Interviewer: The target is a phage head closure protein from Epibacterium ulvae, possibly just one domain of it: MHLIERVEFHSPLEERDRLGGRKPRWNSEFPTRAAFQYLRGGEKVLAGRIAGTQTLIATIRKSDLSDGVENSWMMLDRATGKEYAIRGIEPNRDKPRQYLDILCETVT

The starting design is a 91-residue minibinder: GDEEDLAELKEILEKAQNTDDEAELNRLLDELIEVIKRREAAGKVSKKRAEKRIRSLEANRKHGARAIKATAIFFAPVLIGKVEEQIAASQ

Computed backbone of the complex, before any changes:
């Protein structure tokens, strides 16, 4: 497994904008390396990857820091600036003590 | 039992891969959640892990058919693998 992607994990903060509405903010928690696996979800389902929405599994190394990641957090791809919502977190099936798999979807 | 749960999980995964209908995907999520609850009640999944998985599945319903589908395709194989391990351990 080659963890070549550079990502940052951000925890949520709540902040009000100038108009008094709620505006989500992010607290940068830690950077790490990841391997991306882009999901096609059955070829016919993802045939039209049109609107810029991306679904992927990010595999990262388990650590005290990564064990704290929650579904409310966000993953930032440092190379592209894309932000991903976290939809699921599970130990890696092949090496469950060493890696985490994170189901990610681009925010819309 | 384990064999019946395994067959159900594999069917859920196959159906999820072959549909884009949001109503059908939501029913498949319901079925997946019921399998998790049933296995937790039988002591085959910890309460903490079952609750975490169920919370994740439920939260994704509001994100539309694509997110629901991805969620089912992500979690069903995890459960399939665990059931297979438990079947093998019982031999």
């Amino acid at each position: 497994m080659h963890l070549i992607e550079r990502v940052e994990f951000h925890s949520p903060l709540e902040e009000r904008d100038r108009l008094g509405g709620r505006k989500p903010r992010w607290n940068s928690e830690f950077p790490t390396r990841a391997a991306f696996q882009y999901l096609r979800g059955g070829e016919k389902v993802l045939a039209g990857r049109i609107a810029g929405t991306q679904t992927l599994i990010a595999t990262i190394r388990k650590s005290d820091l990564s064990d704290g990641v929650e579904n409310s957090w966000m993953m930032l791809d440092r190379a592209t600036g894309k932000e991903y919502a976290i939809r699921g977190i599970e130990p890696n099936r092949d090496k469950p003590r060493q890696y985490l798999d994170i189901l990610c979807e681009t925010v819309t | 039992g384990d064999e019946e749960d395994l067959a159900e999980l594999k069917e859920i995964l196959e159906k999820a891969q072959n549909t884009d209908d949001e109503a059908e995907l939501n029913r498949l999520l319901d079925e997946l959640i019921e399998v998790i609850k049933r296995r937790e009640a039988a002591g085959k999944v910890s309460k903490k892990r079952a609750e975490k998985r169920i919370r994740s599945l439920e939260a994704n319903r509001k994100h539309g058919a694509r997110a629901i589908k991805a969620t089912a395709i992500f979690f069903a194989p995890v459960l399939i693998g665990k059931v297979e391990e438990q079947i093998a351990a019982s031999q």

Where do they meet?

Designer: The structures and outcomes here are all computed estimates, and none has been measured. The binder's third and fourth helices lie against the target's strands. On helix 3, Arg49 and Arg53 form salt bridges with target Glu90, Ser56 hydrogen-bonds to target Asn71 and the backbone of target Arg87, and Asn60 and His63 also engage Arg87. On helix 4, Phe74 rests on a patch that includes target Ile57, Gly88, Ile89 and Leu103.

Interviewer: Which way does affinity move in the opening trial, R66T/F74W/F75P?

Designer: Sharply downward, the model predicts, with no reliable bound structure. All three positions are on helix 4, where Arg66 lay against target Thr53, Phe74 covered that patch and Phe75 met target Gly88 and Glu90. Proline may distort the helix and tryptophan may crowd the patch, but I can't separate their effects. The starting design stays.

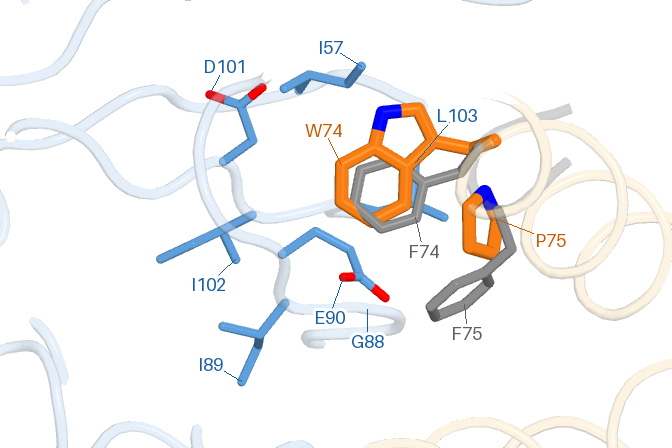
F74W and F75P near target Ile57, Gly88, Glu90 and Leu103, with old side chains in gray, new ones in orange and target residues in blue. The close-ups each come from a single predicted structure, whose polar contacts are dashed; the discussion ignores those that don't recur across predictions.

Interviewer: Does S56Q leave affinity intact?

Designer: Predicted affinity actually increases. Like serine, glutamine hydrogen-bonds to target Asn71, but it also packs against that residue, and its backbone partner shifts from target Arg87 to Ile89. The longer side chain seems to span the gap better while staying polar. This becomes the best design so far.

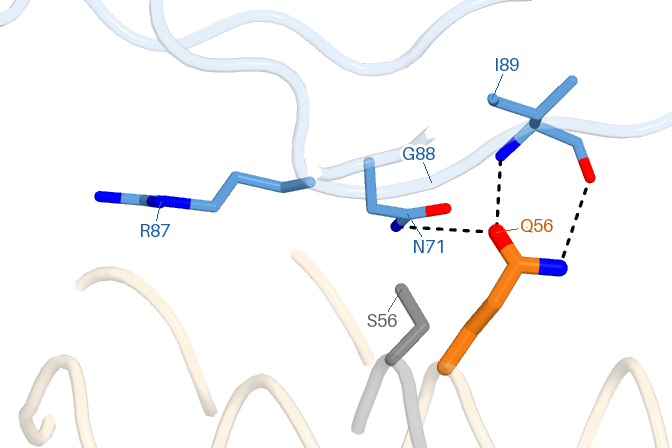
S56Q with target Asn71, Arg87, Gly88 and Ile89.

Interviewer: What would you expect from adding Q17E/N60E/F74W?

Designer: Expect much weaker binding; the model cannot place the binder with confidence. Gln17, on helix 1, had no lasting contact with the target. Asn60 hydrogen-bonded to the backbone of target Arg87, and Phe74 filled the hydrophobic patch, so either of those substitutions could be responsible. None is kept.

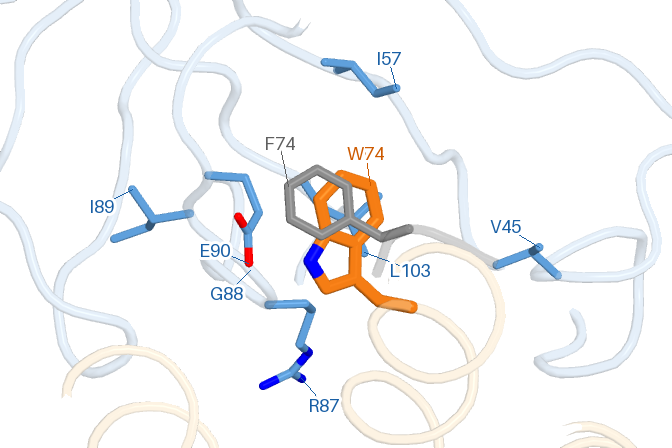
F74W among target residues including Ile57, Gly88, Glu90 and Leu103.

Interviewer: Does D20N/Q56G/P77L retain, exceed or fall short of the binding of the best design so far?

Designer: It falls far short in the prediction, leaving no trustworthy pose. The binder's Asp20 is a loop residue with no regular target partner, and its Pro77, on helix 4, only grazed target Arg93. I suspect Q56G, since glycine gives up the side chain that met target Asn71 and tends to loosen a helix, but it isn't isolated here.

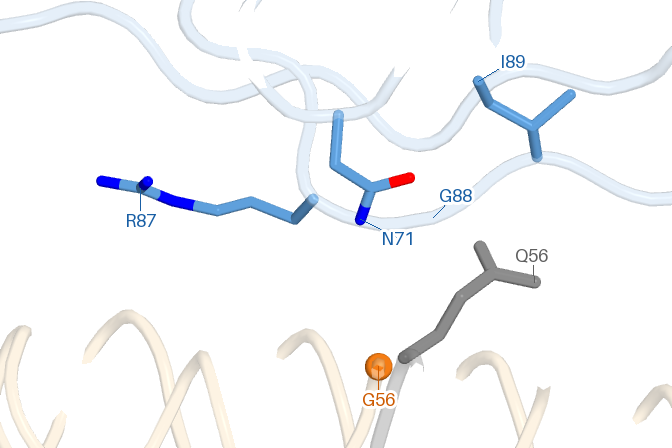
Q56G beside target Asn71, Arg87, Gly88 and Ile89.

Interviewer: In your opinion, does N60Y push affinity up or down?

Designer: Far down, as modelled, and no convincing complex forms. The binder's Asn60 both packed against target Arg87 and hydrogen-bonded to its backbone. A bulky ring probably can't fit where that small amide sits, so asparagine stays.

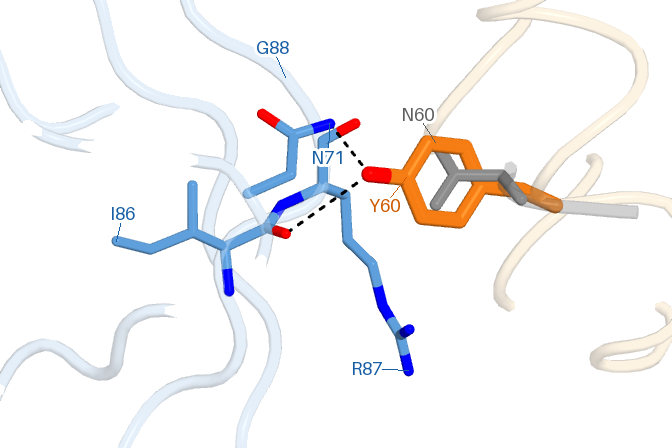
N60Y with target Asn71, Ile86, Arg87 and Gly88.

Interviewer: Does Q56E/K69L/F74P enhance binding?

Designer: No, it greatly reduces predicted binding, and the pose becomes uncertain. Lys69, on helix 4, had no stable target contact. Glutamate at 56 lacks glutamine's hydrogen-bond donor, while proline at 74 removes the ring from the patch and may kink the helix. Either could be enough, and the set is dropped.

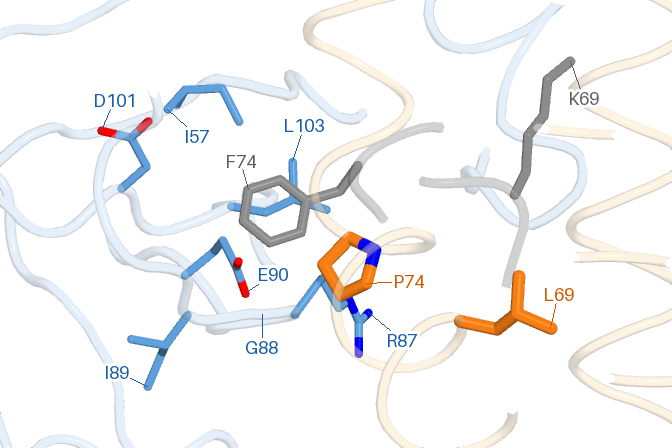
F74P and K69L near target Ile57, Arg87, Glu90 and Leu103.

Interviewer: Where does affinity go with N60E alone?

Designer: The prediction goes steeply downward, again without a dependable pose. An acid beside target Arg87 sounds attractive, but Asn60's hydrogen bond was to the backbone, and glutamate is longer and cannot donate one. Together with the tyrosine result, this suggests the position needs a compact, neutral amide. It could also account for the earlier Q17E/N60E/F74W result, leaving the tryptophan's own effect unknown.

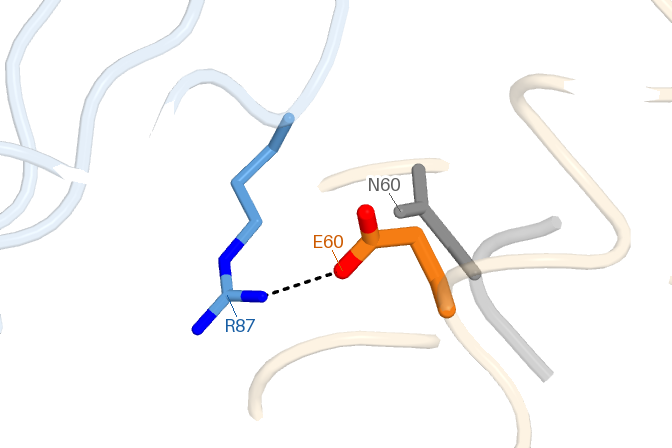
N60E next to target Arg87.

Interviewer: Is affinity preserved with F75N?

Designer: No, computed affinity drops a long way, and the binder finds no clear placement. Phe75 lay over target Gly88 and Glu90. Glycine leaves the strand's surface exposed for a flat ring to cover, which a small polar asparagine presumably can't do. Phe75 stays.

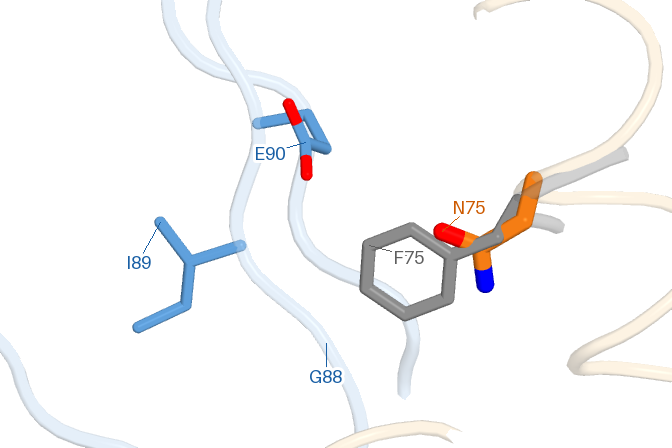
F75N with target Gly88, Ile89 and Glu90.

Interviewer: What should we expect from A67V?

Designer: Stronger binding, probably. Ala67, on helix 4, only brushed target Arg87 and Glu105, whereas valine packs against Glu105. The binder's Ala70 also gains contact with target Thr55, and its Phe74 with target Ile102. The extra methyl groups seem to fill a gap and seat the helix better. This is now the best design so far.

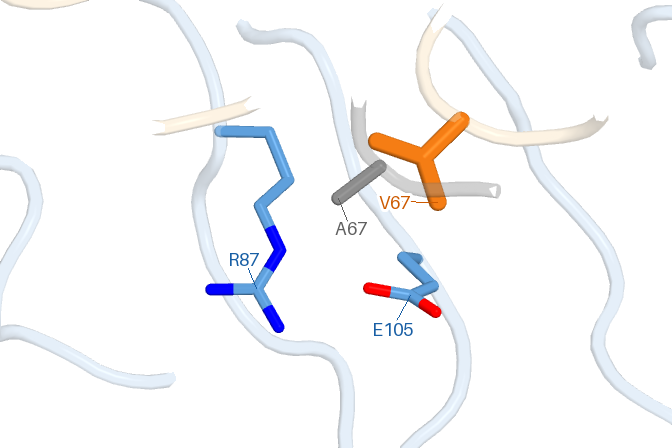
A67V beside target Arg87 and Glu105.

Interviewer: How does A42K/V78I/G81R compare with that design?

Designer: It exceeds it in predicted binding. Lys42, on helix 2, has no lasting target contact, just as alanine had none. On helix 4, Ile78 packs against target Glu90 as valine did. Gly81 scarcely reached target Arg93, but arginine lies against it, despite their like charges, and forms a salt bridge with target Asp94. The binder's Arg66 also gains a hydrogen bond to the backbone of target Gly42. The salt bridge is a tempting explanation, but no substitution is isolated. All three carry forward.

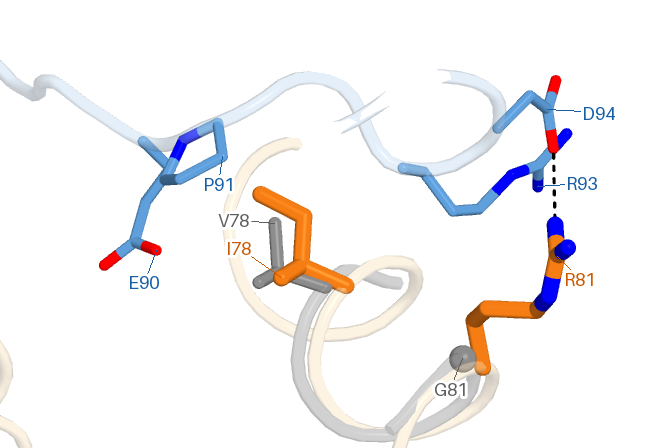
V78I and G81R with target Glu90, Pro91, Arg93 and Asp94.

Interviewer: Would you say G1S/V67A/T71A moves affinity up or down?

Designer: Down, by the prediction. The binder's first residue makes no steady contact either way, and its position 71, on helix 4, only skims target Leu103 as threonine or alanine. Val67 was by now packing against both target Arg87 and Glu105, while alanine just grazes Glu105. Binder Phe75 picks up target Gly88, but Arg66 loses target Gly42 and Ala70 loses target Thr55. The set is not kept.

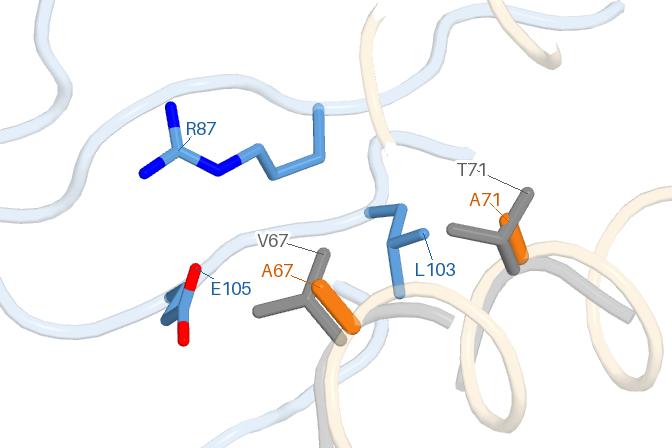
V67A and T71A near target Arg87, Leu103 and Glu105.

Interviewer: Does V67A by itself enhance binding?

Designer: No, modelled binding is greatly reduced. Alanine hardly reaches target Arg87 and Glu105, and the same contacts with target Gly42 and Thr55 disappear. New packing by binder Gln56 and Phe75 on target Gly88 apparently doesn't compensate. Valine seems to support this whole end of the helix, and it stays. The contacts don't explain why this fares worse than the triple substitution.

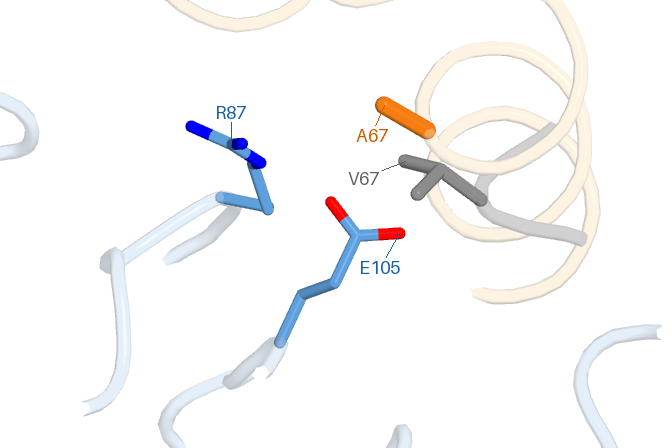
V67A with target Arg87 and Glu105.

Interviewer: And which direction does affinity take with T71A alone?

Designer: Downward, in the model. Both side chains make only glancing contact with target Leu103. Binder Gln56 and Phe75 gain contact with target Gly88, while Asn60 stops packing against target Arg87. Threonine may help set how the helices sit, though the local contacts offer little explanation. It is retained.

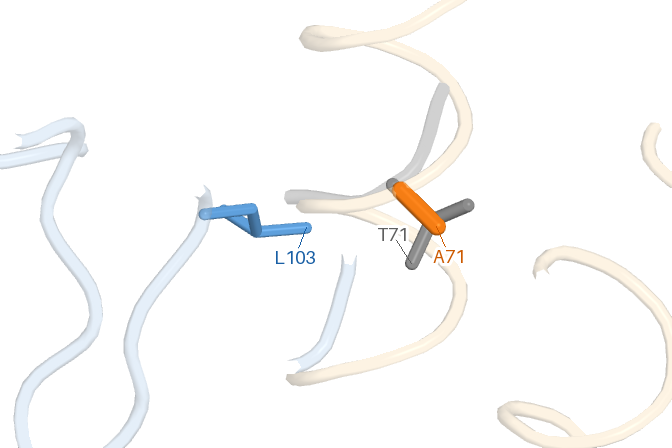
T71A near target Leu103.

Interviewer: Does affinity hold with Q56I/N60L/R81K?

Designer: No, it is predicted to drop heavily, with no credible bound arrangement. Isoleucine and leucine can't supply the side-chain hydrogen bonds that binder Gln56 and Asn60 offered the target, which fits the other results at position 60. Lysine keeps Arg81's charge, but whether it could still reach target Asp94 is unknown. All three are discarded.

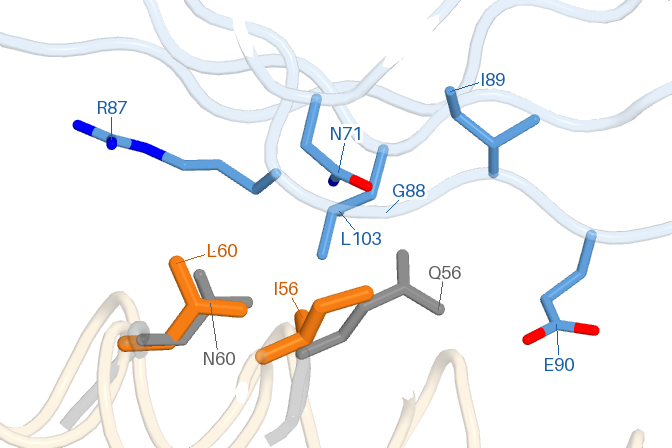
Q56I and N60L near target Asn71, Arg87, Gly88 and Ile89.

Interviewer: What would you expect with E84K?

Designer: Weaker binding, likely. Neither residue at this helix 4 position keeps contact with the target. Elsewhere, binder Arg66 loses target Gly42 and ends up near the like-charged target Arg40, and Ala70 loses target Leu103. The charge reversal may shift the helix, but no direct contact explains it. Glu84 stays.

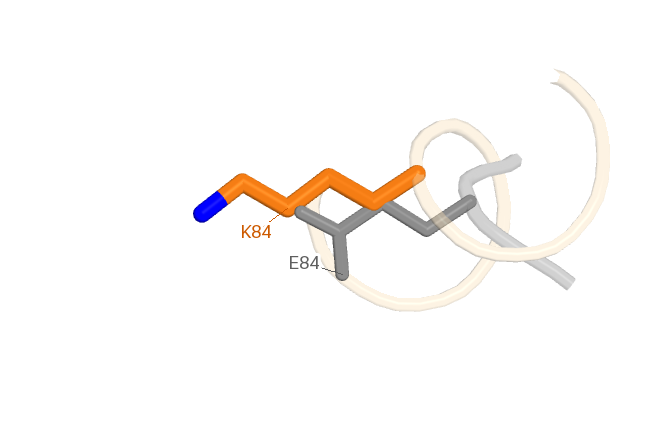
E84K, with no target residue close enough to be drawn.

Interviewer: Does K82E match, exceed or trail the best design so far?

Designer: It roughly matches it in predicted binding. This helix 4 position has no steady target partner with either charge. Binder Arg66 loses its hydrogen bond to target Gly42, so that bond alone seems not to be decisive. With no gain, Lys82 stays.

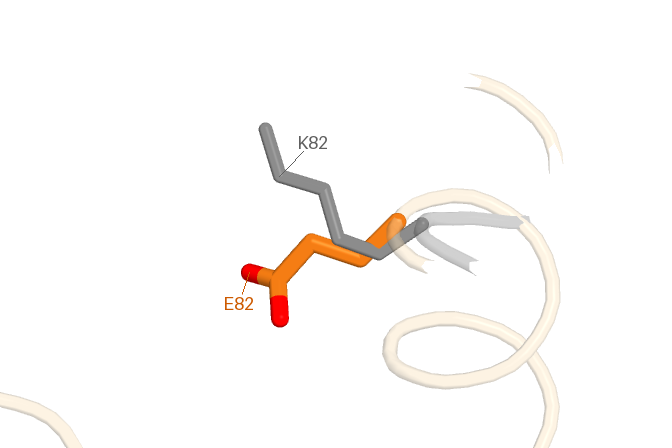
K82E, with no target residue near enough to be shown.

Interviewer: Which design is best overall?

Designer: The one carrying A42K/S56Q/A67V/V78I/G81R. It is predicted to bind far better than the start, with a confidently modelled interface. Its sequence is: GDEEDLAELKEILEKAQNTDDEAELNRLLDELIEVIKRREAKGKVSKKRAEKRIRQLEANRKHGARVIKATAIFFAPILIRKVEEQIAASQ

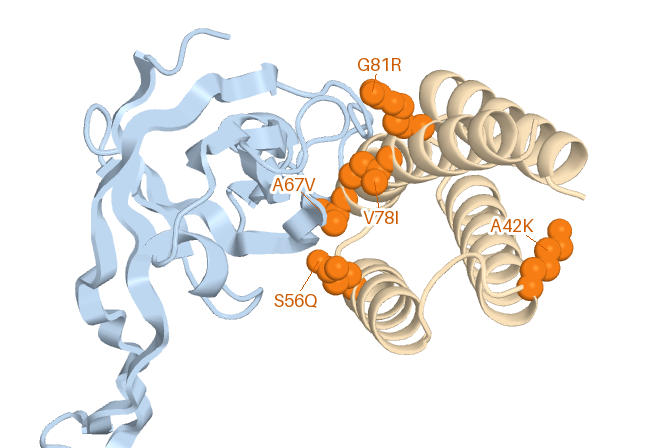
The whole final complex, with the target in pale blue, the binder in pale orange and side chains that differ from the start as orange spheres.

Interviewer: So what does this target want from a binder?

Designer: The predictions favor neutral amides on helix 3 facing the target's strand: Gln56 for Asn71 and the Ile89 backbone, and the shorter Asn60 for the Arg87 backbone. Alongside them, binder His63 meets Arg87 and Arg53 pairs with Glu90, though neither is varied here.

On helix 4, they favor close hydrophobic packing, with Val67 against target Arg87 and Glu105, Phe74 over the patch around target Ile57 and Leu103, and Phe75 and Ile78 against target Glu90. Arginines flank this stretch, Arg66 reaching the target's Gly41 and Gly42 backbone and Arg81 pairing with target Asp94. The evidence for binder positions 66, 74, 78 and 81 comes only from contacts and combined substitutions.

They argue against a ring or an acid at binder position 60, asparagine at 75, alanine at 67 or 71, and lysine at 84. Proline at 74 or 75, and glycine, glutamate or isoleucine at 56, also look risky, though each appears only in combination.